# Side-chain changes in a nanobody against the cyclic AMP receptor protein

The starting design is a 119-residue nanobody modelled against a largely helical patch of the bacterial cyclic AMP receptor protein. All structures and outcomes here are computed rather than measured, so read every effect on binding as a prediction.

Target sequence: MAVEGRIARALLDLTKEPDAITHPDGMQLHITRQEIGRIVGCSREMVGRVLKEMEDKELISAHGKTIVVFGTR

Starting nanobody: EVQLVESGGGLVQAGGSLRLSCAASGFTFESDIMYWYRQAPGKQRVVVASILRVGPTHYSNSVKGRFTISRDNAKNTVYLQMNSLKPEDTAVYYCARSDPGSDGSIDHWGQGTQVTVSS

The predicted pose of the binder on its target:
């Protein structure tokens, strides 16, 4: 599976964790790019690039440690 | 005090299998994401597998389909089943945890367990 797909699956899995927060547009996560990279086994820089691409496609909103994954309520 | 003690490593021929164990203490085990790292000679420690609190697992591409991470919260233990081992899997294997209230840094390392895969 390509790294982009691995990151997307990780975000979806994280929306099911006990500390994920409901948001009007989906689910809100509190997690660093560094920890996402640890989960999927890629660099923090790669995570940053993929999150930017997902944000450009309006799949997520990412500001600092706060990520809203759209459409996951 | 946080303690992570890895065991189960050894010498095995290519194509073989090993099961690693990691005994954890000094923290609320079920509240953490758990990881297996490995460090080959002269290389950086890299993550090979992770398991989230509610069960989902993730793997690096180099081990996906061959390695399985699991956890037993009643025993405060995380496992790594390694099948179809290759010489490139030779490394010291470490378990690690992510503290959910921290910046996600890994601050605690045990001695690890050596896995050596001969061709």
């Amino acid at each position: 599976m390509a790294v982009e797909g691995r990151i997307a699956r990780a975000l979806l899995d994280l929306t099911k964790e006990p500390d994920a927060i409901t948001h009007p547009d989906g689910m809100q996560l509190h997690i660093t790019r560094q920890e996402i990279g640890r989960i999927v086994g890629c660099s923090r820089e790669m995570v940053g690039r993929v999150l930017k691409e997902m944000e450009d496609k309006e799949l997520i909103s990412a500001h600092g440690k706060t990520i809203v994954v759209f459409g996951t309520r | 005090e946080v303690q992570l003690v890895e065991s189960g490593g050894g010498l095995v021929q290519a194509g073989g299998s090993l099961r690693l164990s990691c005994a954890a203490s000094g923290f609320t085990f079920e509240s953490d994401i758990m990881y297996w790292y490995r460090q080959a000679p002269g290389k950086q420690r890299v993550v090979v597998a992770s398991i989230l609190r509610v069960g989902p697992t993730h793997y690096s591409n180099s081990v996906k389909g061959r390695f399985t991470i699991s956890r037993d919260n009643a025993k405060n233990t995380v496992y790594l089943q390694m099948n179809s081992l290759k010489p490139e899997d030779t490394a010291v294997y470490y378990c690690a945890r992510s503290d959910p209230g921290s910046d996600g840094s890994i601050d605690h390392w045990g001695q690890g367990t050596q896995v050596t895969v001969s061709s």

Residues are numbered sequentially along each chain, without an antibody numbering scheme.

The nanobody's CDR2 region supplies much of the interface. Its Leu52 lies against target Asp13, Leu14, Glu17 and Ile39, while its Arg53 forms salt bridges with target Glu17 and Asp19. Binder Ser50, Val54, Pro56, Thr57 and His58 extend this surface. From CDR1, Tyr35 meets target Glu35, Arg38 and Ile39. In CDR3, Ser98 hydrogen-bonds to target Glu35, and Gly104 and Ile106 contact target Arg38.

Each variant makes one change to the running best, initially this design.

## V54S

With V54S in CDR2, predicted affinity increases greatly. Valine rests against target Glu17 and Pro18 and hydrogen-bonds to Glu17 through its backbone. Serine keeps that bond and adds another from its hydroxyl, which probably suits the carboxylate better than a methyl group does. Binder Tyr37 also gains contact with target Arg38. V54S is carried forward.

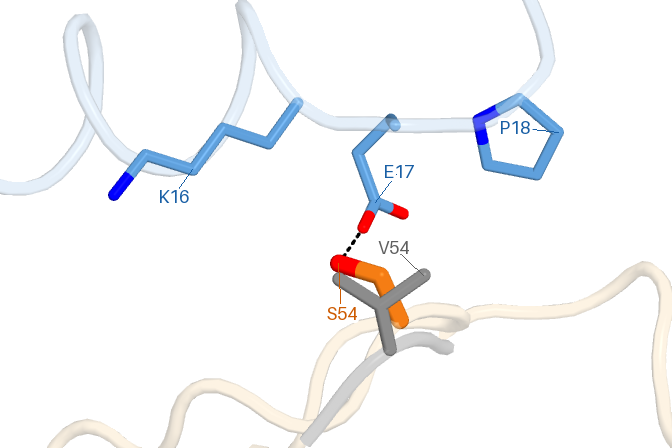
V54S beside target Lys16, Glu17 and Pro18, with the old side chain gray, the new one orange and target residues blue. Here and below, any dashes link polar atoms that lie close in one sampled model; the description keeps to bonds found in a majority of the models.

## S98E

S98E in CDR3 sharply decreases predicted affinity. Serine hydrogen-bonds to target Glu35, whereas the glutamate variant cannot be placed reliably on the target. Its contacts are therefore unknown, but repulsion between neighbouring carboxylates is a plausible cause.

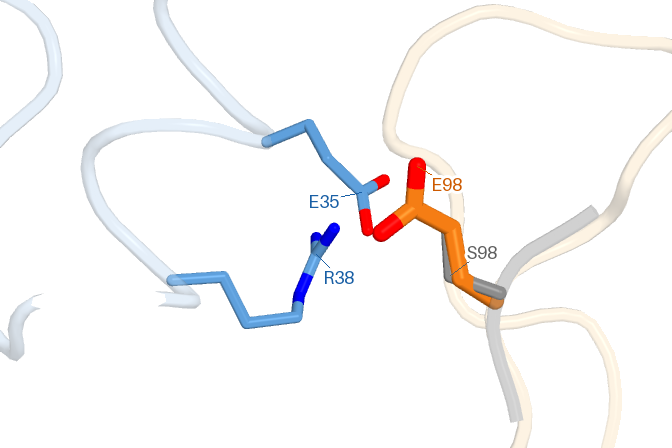
S98E superimposed on the earlier design's pose, with target Glu35 and Arg38.

## Y35F

Predicted affinity holds about steady with Y35F in CDR1. Phenylalanine retains the ring's packing against target Arg38 and Ile39 but cannot hydrogen-bond to Glu35, and binder Tyr37 loses its contact with target Arg38. The hydroxyl at position 35 appears dispensable. Without a gain, the running best keeps tyrosine.

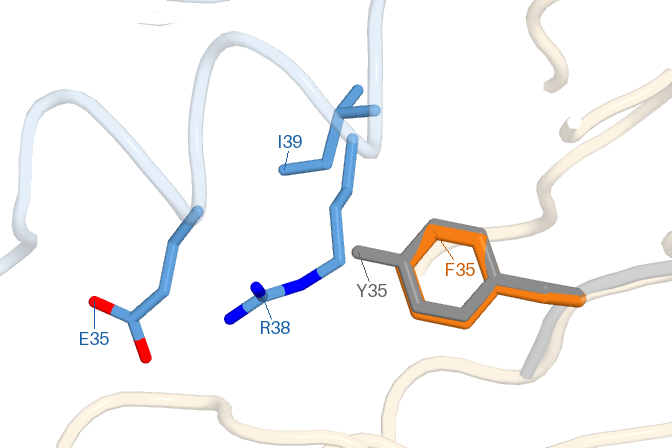
Y35F with target Glu35, Arg38 and Ile39.

## R53Y

The CDR2 change R53Y brings a large decrease in predicted affinity. Arginine lies along target Glu17 and Pro18 and pairs its charge with Glu17 and Asp19. The tyrosine variant has no dependable pose. A neutral ring cannot replace those salt bridges, and its rigid bulk may also fit this loop poorly.

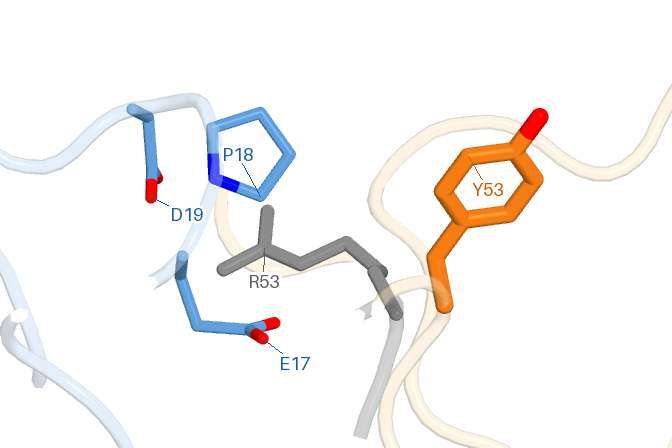
R53Y overlaid on the earlier pose, near target Glu17, Pro18 and Asp19.

## D103E

D103E in CDR3 leaves predicted affinity essentially unchanged. Aspartate only grazes target Thr32 and Gln34, and glutamate brushes Thr32 alone. This peripheral site seems to tolerate an extra methylene when the charge is preserved. Asp103 stays in the running best.

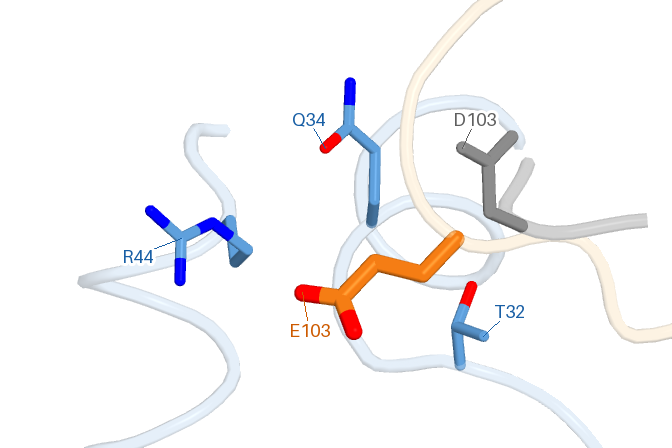
D103E near target Thr32, Gln34 and Arg44.

## S98A

Predicted affinity decreases with S98A. Removing the hydroxyl removes the hydrogen bond to target Glu35, leaving only a glancing contact with target Arg38. Since alanine adds neither bulk nor charge, the result suggests that serine's bond is useful in itself. Compare Y35F, where losing a bond to the same glutamate makes little difference.

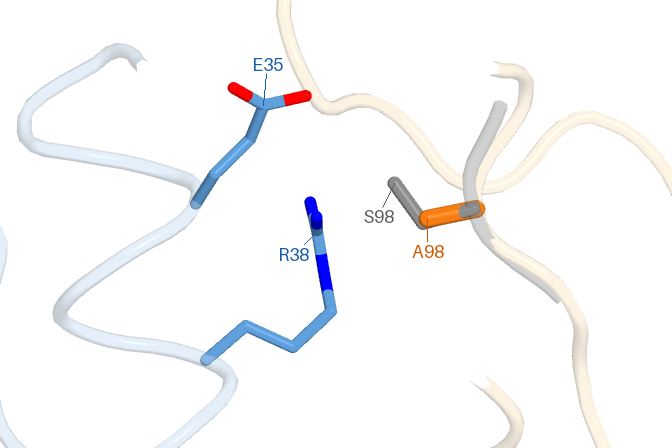
S98A alongside target Glu35 and Arg38.

## D103N

D103N decreases predicted affinity. Aspartate's faint contacts with target Thr32 and Gln34 give way to equally faint ones with Thr32 and Lys65, and binder Tyr37 no longer rests on target Arg38. Because glutamate is tolerated and the neutral amide is not, negative charge may matter here, perhaps through attraction to the target's Lys65.

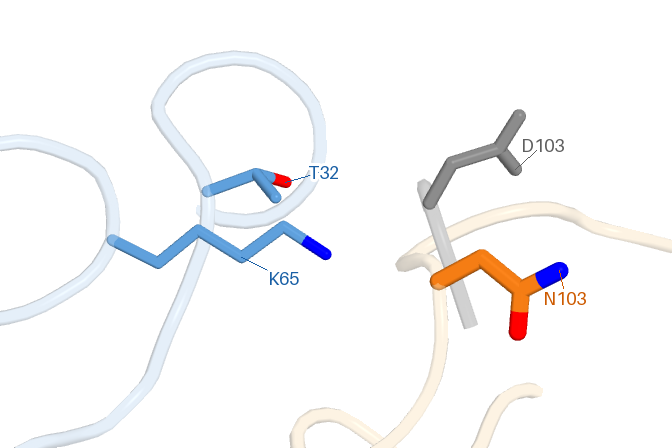
D103N with target Thr32 and Lys65.

## I33N

With I33N in CDR1, predicted affinity decreases steeply. Isoleucine makes a hydrophobic contact with target Ile39, and the asparagine variant yields no trustworthy binding geometry. A polar amide is probably a poor partner for that nonpolar side chain, since burying it means giving up hydrogen bonds to water.

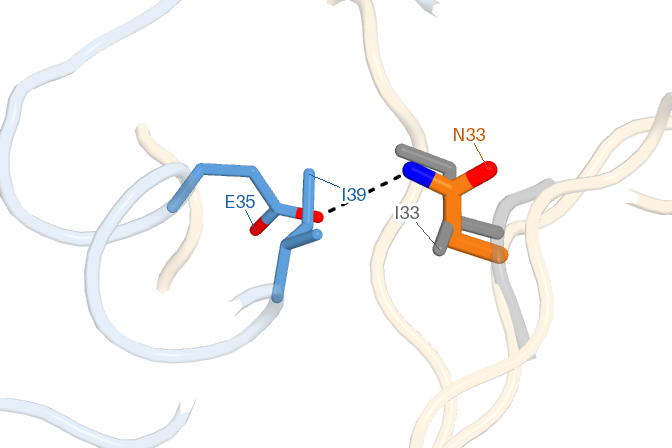
I33N next to target Glu35 and Ile39.

## S98R

A decrease in predicted affinity follows S98R. Arginine replaces serine's hydrogen bond to target Glu35 with packing and a salt bridge, while contact with target Arg38 shifts from binder Tyr37 to Val47. Complementary charge is evidently not enough. Together with the glutamate and alanine variants, this suggests a site suited to a small hydrogen-bonding side chain.

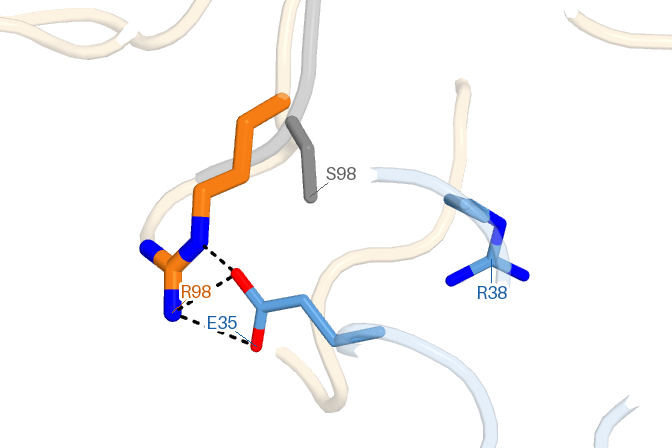
S98R with target Glu35 and Arg38.

## Y35T

Y35T greatly decreases predicted affinity. Tyrosine bonds to target Glu35 and covers Arg38 and Ile39, but the short threonine scarcely reaches Arg38. Elsewhere, binder Val47 gains contacts with target Arg38 and Gly41, and binder Arg53 loses its packing against target Pro18. Given that phenylalanine is tolerated, the missing ring is the likely cause.

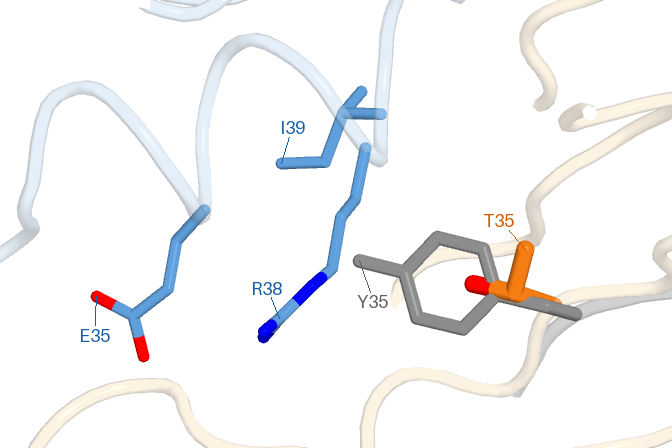
Y35T beside target Glu35, Arg38 and Ile39.

## S105Y

Predicted affinity decreases when CDR3 takes S105Y. Both serine and tyrosine merely skim target Gln34 and Arg38, so the larger side chain adds no substantial packing. Binder Asp103 does gain a salt bridge with target Lys65. These contacts do not explain the decrease.

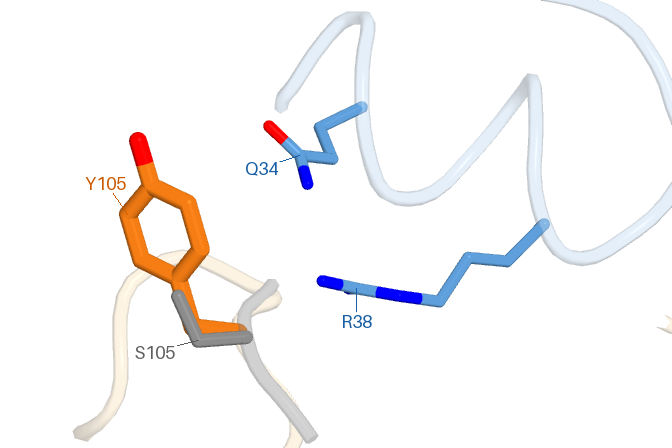
S105Y near target Gln34 and Arg38.

## I106Y

I106Y in CDR3 has little effect on predicted affinity. Isoleucine leans on target Arg38, whereas tyrosine finds no lasting partner. Binder Tyr37 and Gly104 also lose their contacts with that arginine, and binder Ser98 loses its bond to target Glu35. Why these losses cost so little is unclear. The change is not kept.

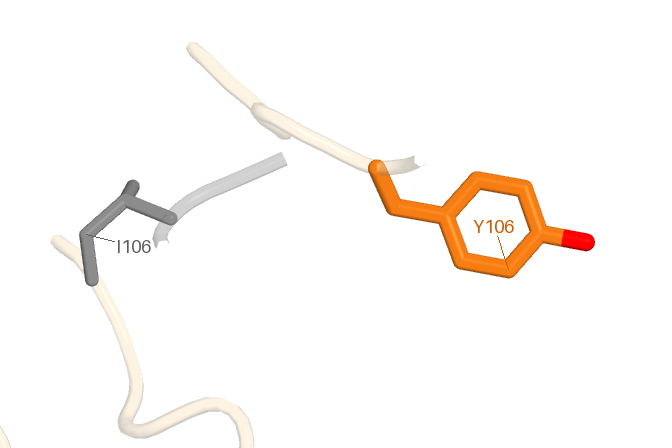
I106Y with the old binder superimposed on the new pose and no target residue close enough to draw.

## S54N

S54N produces a large decrease in predicted affinity. Asparagine preserves the backbone bond to target Glu17, but trades serine's side-chain bond to that residue for one to the backbone of target Lys16. With both valine and asparagine well behind serine, the site appears to favor a small hydroxyl directed at the glutamate. Polarity alone does not seem sufficient.

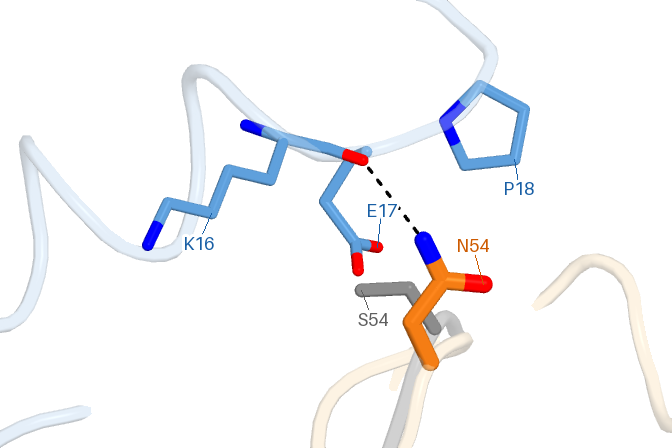
S54N with target Lys16, Glu17 and Pro18.

## R53I

With R53I, predicted affinity decreases. Isoleucine maintains the backbone bond to target Glu17 and the contact with Pro18, but forfeits the salt bridges to Glu17 and Asp19. Binder Ser98 also loses its bond to target Glu35. Both neutral replacements at position 53 fall behind arginine, which points to a role for its positive charge.

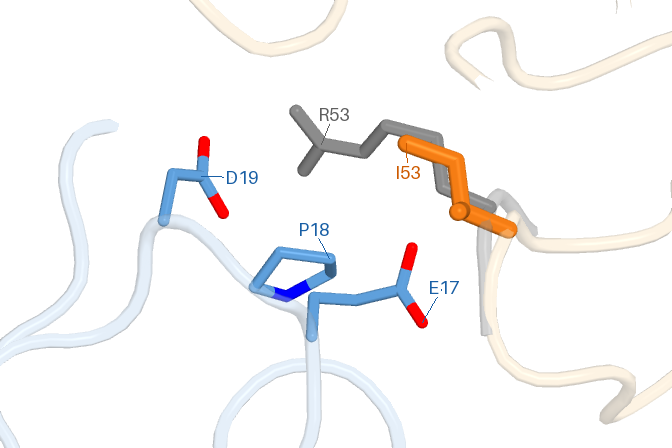
R53I beside target Glu17, Pro18 and Asp19.

## L52V

Predicted affinity decreases sharply with L52V in CDR2. Leucine nestles among target Asp13, Leu14, Glu17 and Ile39, while the valine variant settles into no reliable pose. Valine is also hydrophobic, but it is shorter and branches closer to the backbone, so it probably cannot fill the same space.

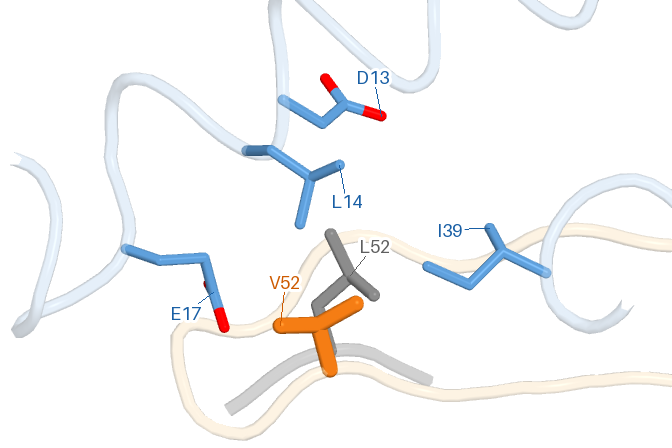
L52V placed on the earlier design's pose, with target Asp13, Leu14, Glu17 and Ile39.

## D32Y

D32Y in CDR1 increases predicted affinity. Neither residue contacts the target consistently, and binder Tyr37 loses its packing against target Arg38, so direct contacts offer no explanation. An effect on loop shape, or the removal of a negative charge from a binder facing several acidic residues, is possible. The running best becomes V54S+D32Y.

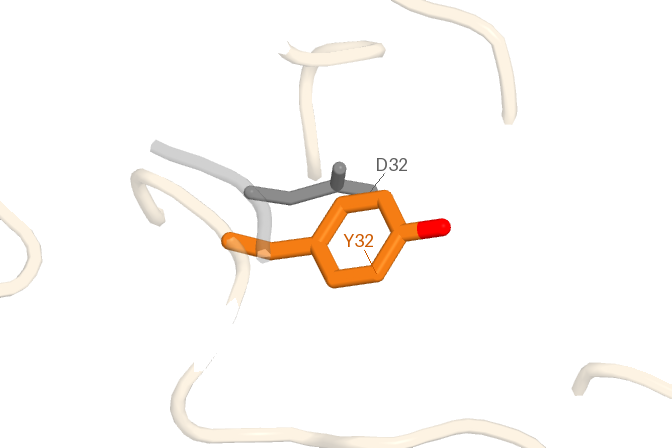
D32Y, with no target residue near enough to be shown.

## E30S

E30S leaves predicted affinity about where it was. This CDR1 position has no persistent target contact as either glutamate or serine. Removing a negative charge from the loop is thus not helpful everywhere, which cautions against a simple net-charge reading of D32Y. The running best retains Glu30.

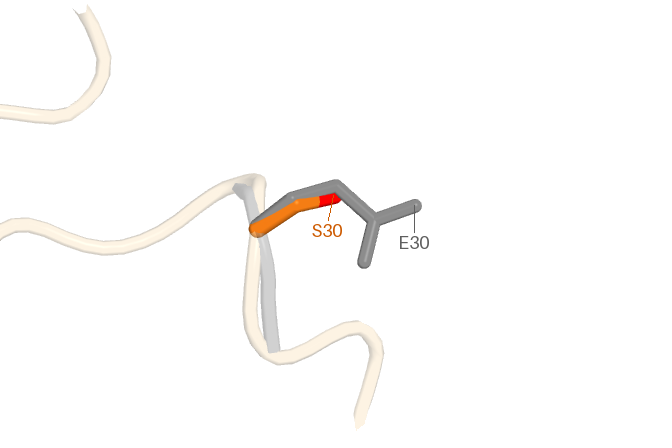
E30S, with no target residue within drawing range.

## P56N

Predicted affinity is roughly unchanged by P56N in CDR2. Asparagine sits against target Asp13 as proline does, suggesting that the proline ring is not essential. The model gains a hydrogen bond from binder Tyr35 to target Glu35, plus a bond and packing between binder Tyr37 and target Arg38. These bring no clear benefit, and Pro56 stays.

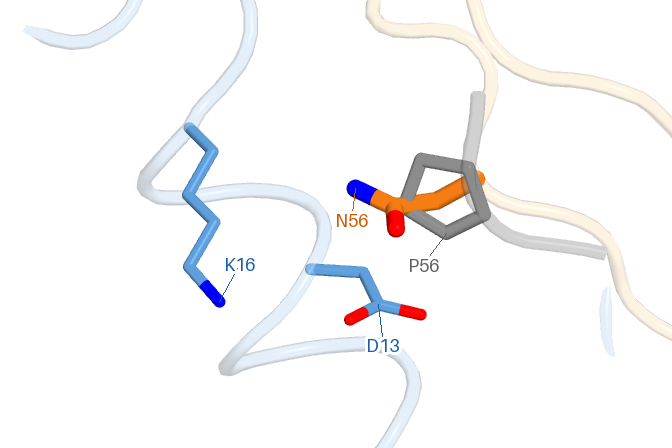
P56N near target Asp13 and Lys16.

## G104S

With G104S in CDR3, predicted affinity increases. Glycine's backbone hydrogen bond to target Arg38 disappears, and serine makes only slight contact there. Elsewhere, binder Pro100 gains packing against target Ile31, binder Asp103 forms a salt bridge with target Lys65, and binder Tyr35 bonds to target Glu35.

Serine restricts the backbone more than glycine does, so it may favor a loop shape that places its neighbours better. None of the new contacts can be credited alone. G104S joins the running best.

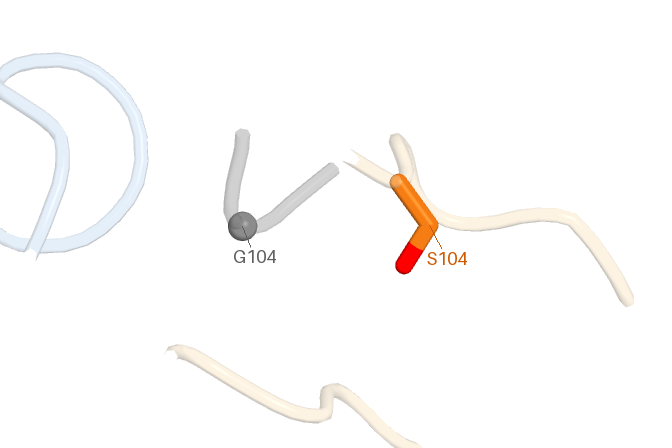
G104S with the old binder overlaid on the new pose and no target residue close enough to show.

## The resulting design: V54S+D32Y+G104S

The best design overall combines V54S+D32Y+G104S. Its predicted affinity is far higher than that of the start, and its interface is modelled with confidence.

Final nanobody: EVQLVESGGGLVQAGGSLRLSCAASGFTFESYIMYWYRQAPGKQRVVVASILRSGPTHYSNSVKGRFTISRDNAKNTVYLQMNSLKPEDTAVYYCARSDPGSDSSIDHWGQGTQVTVSS

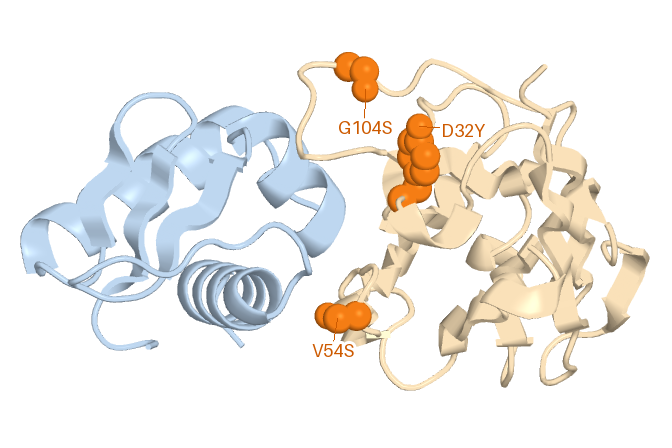
The whole final complex, with the target pale blue, the binder pale orange and the side chains changed by V54S+D32Y+G104S as orange spheres.

## What this target wants from a binder

The predictions favor well-fitted nonpolar packing around target Ile39. The binder supplies it with leucine at 52, isoleucine at 33 and an aromatic ring at 35, where tyrosine and phenylalanine perform alike. Binder Ser50, Thr57 and His58 make hydrogen bonds in both the starting and final designs, though no variant tests them.

The target's acidic residues are best met by particular polar side chains: arginine at binder position 53 for target Glu17 and Asp19, serine at 54 for target Glu17, and serine at 98 for target Glu35.

At the binder's periphery, the predictions favor an acidic residue at 103, serine at 104 and tyrosine at 32, the latter two probably acting indirectly. Positions 30, 56 and 106 each tolerate the one replacement tried.

The changes to avoid, on these predictions, are shorter side chains at 35 and 52, asparagine at 33 or 103, loss of the positive charge at 53, tyrosine at 105, and anything bulkier than serine at 54 or 98. Position 98 also fares poorly without its hydroxyl, and worst with a negative charge facing target Glu35.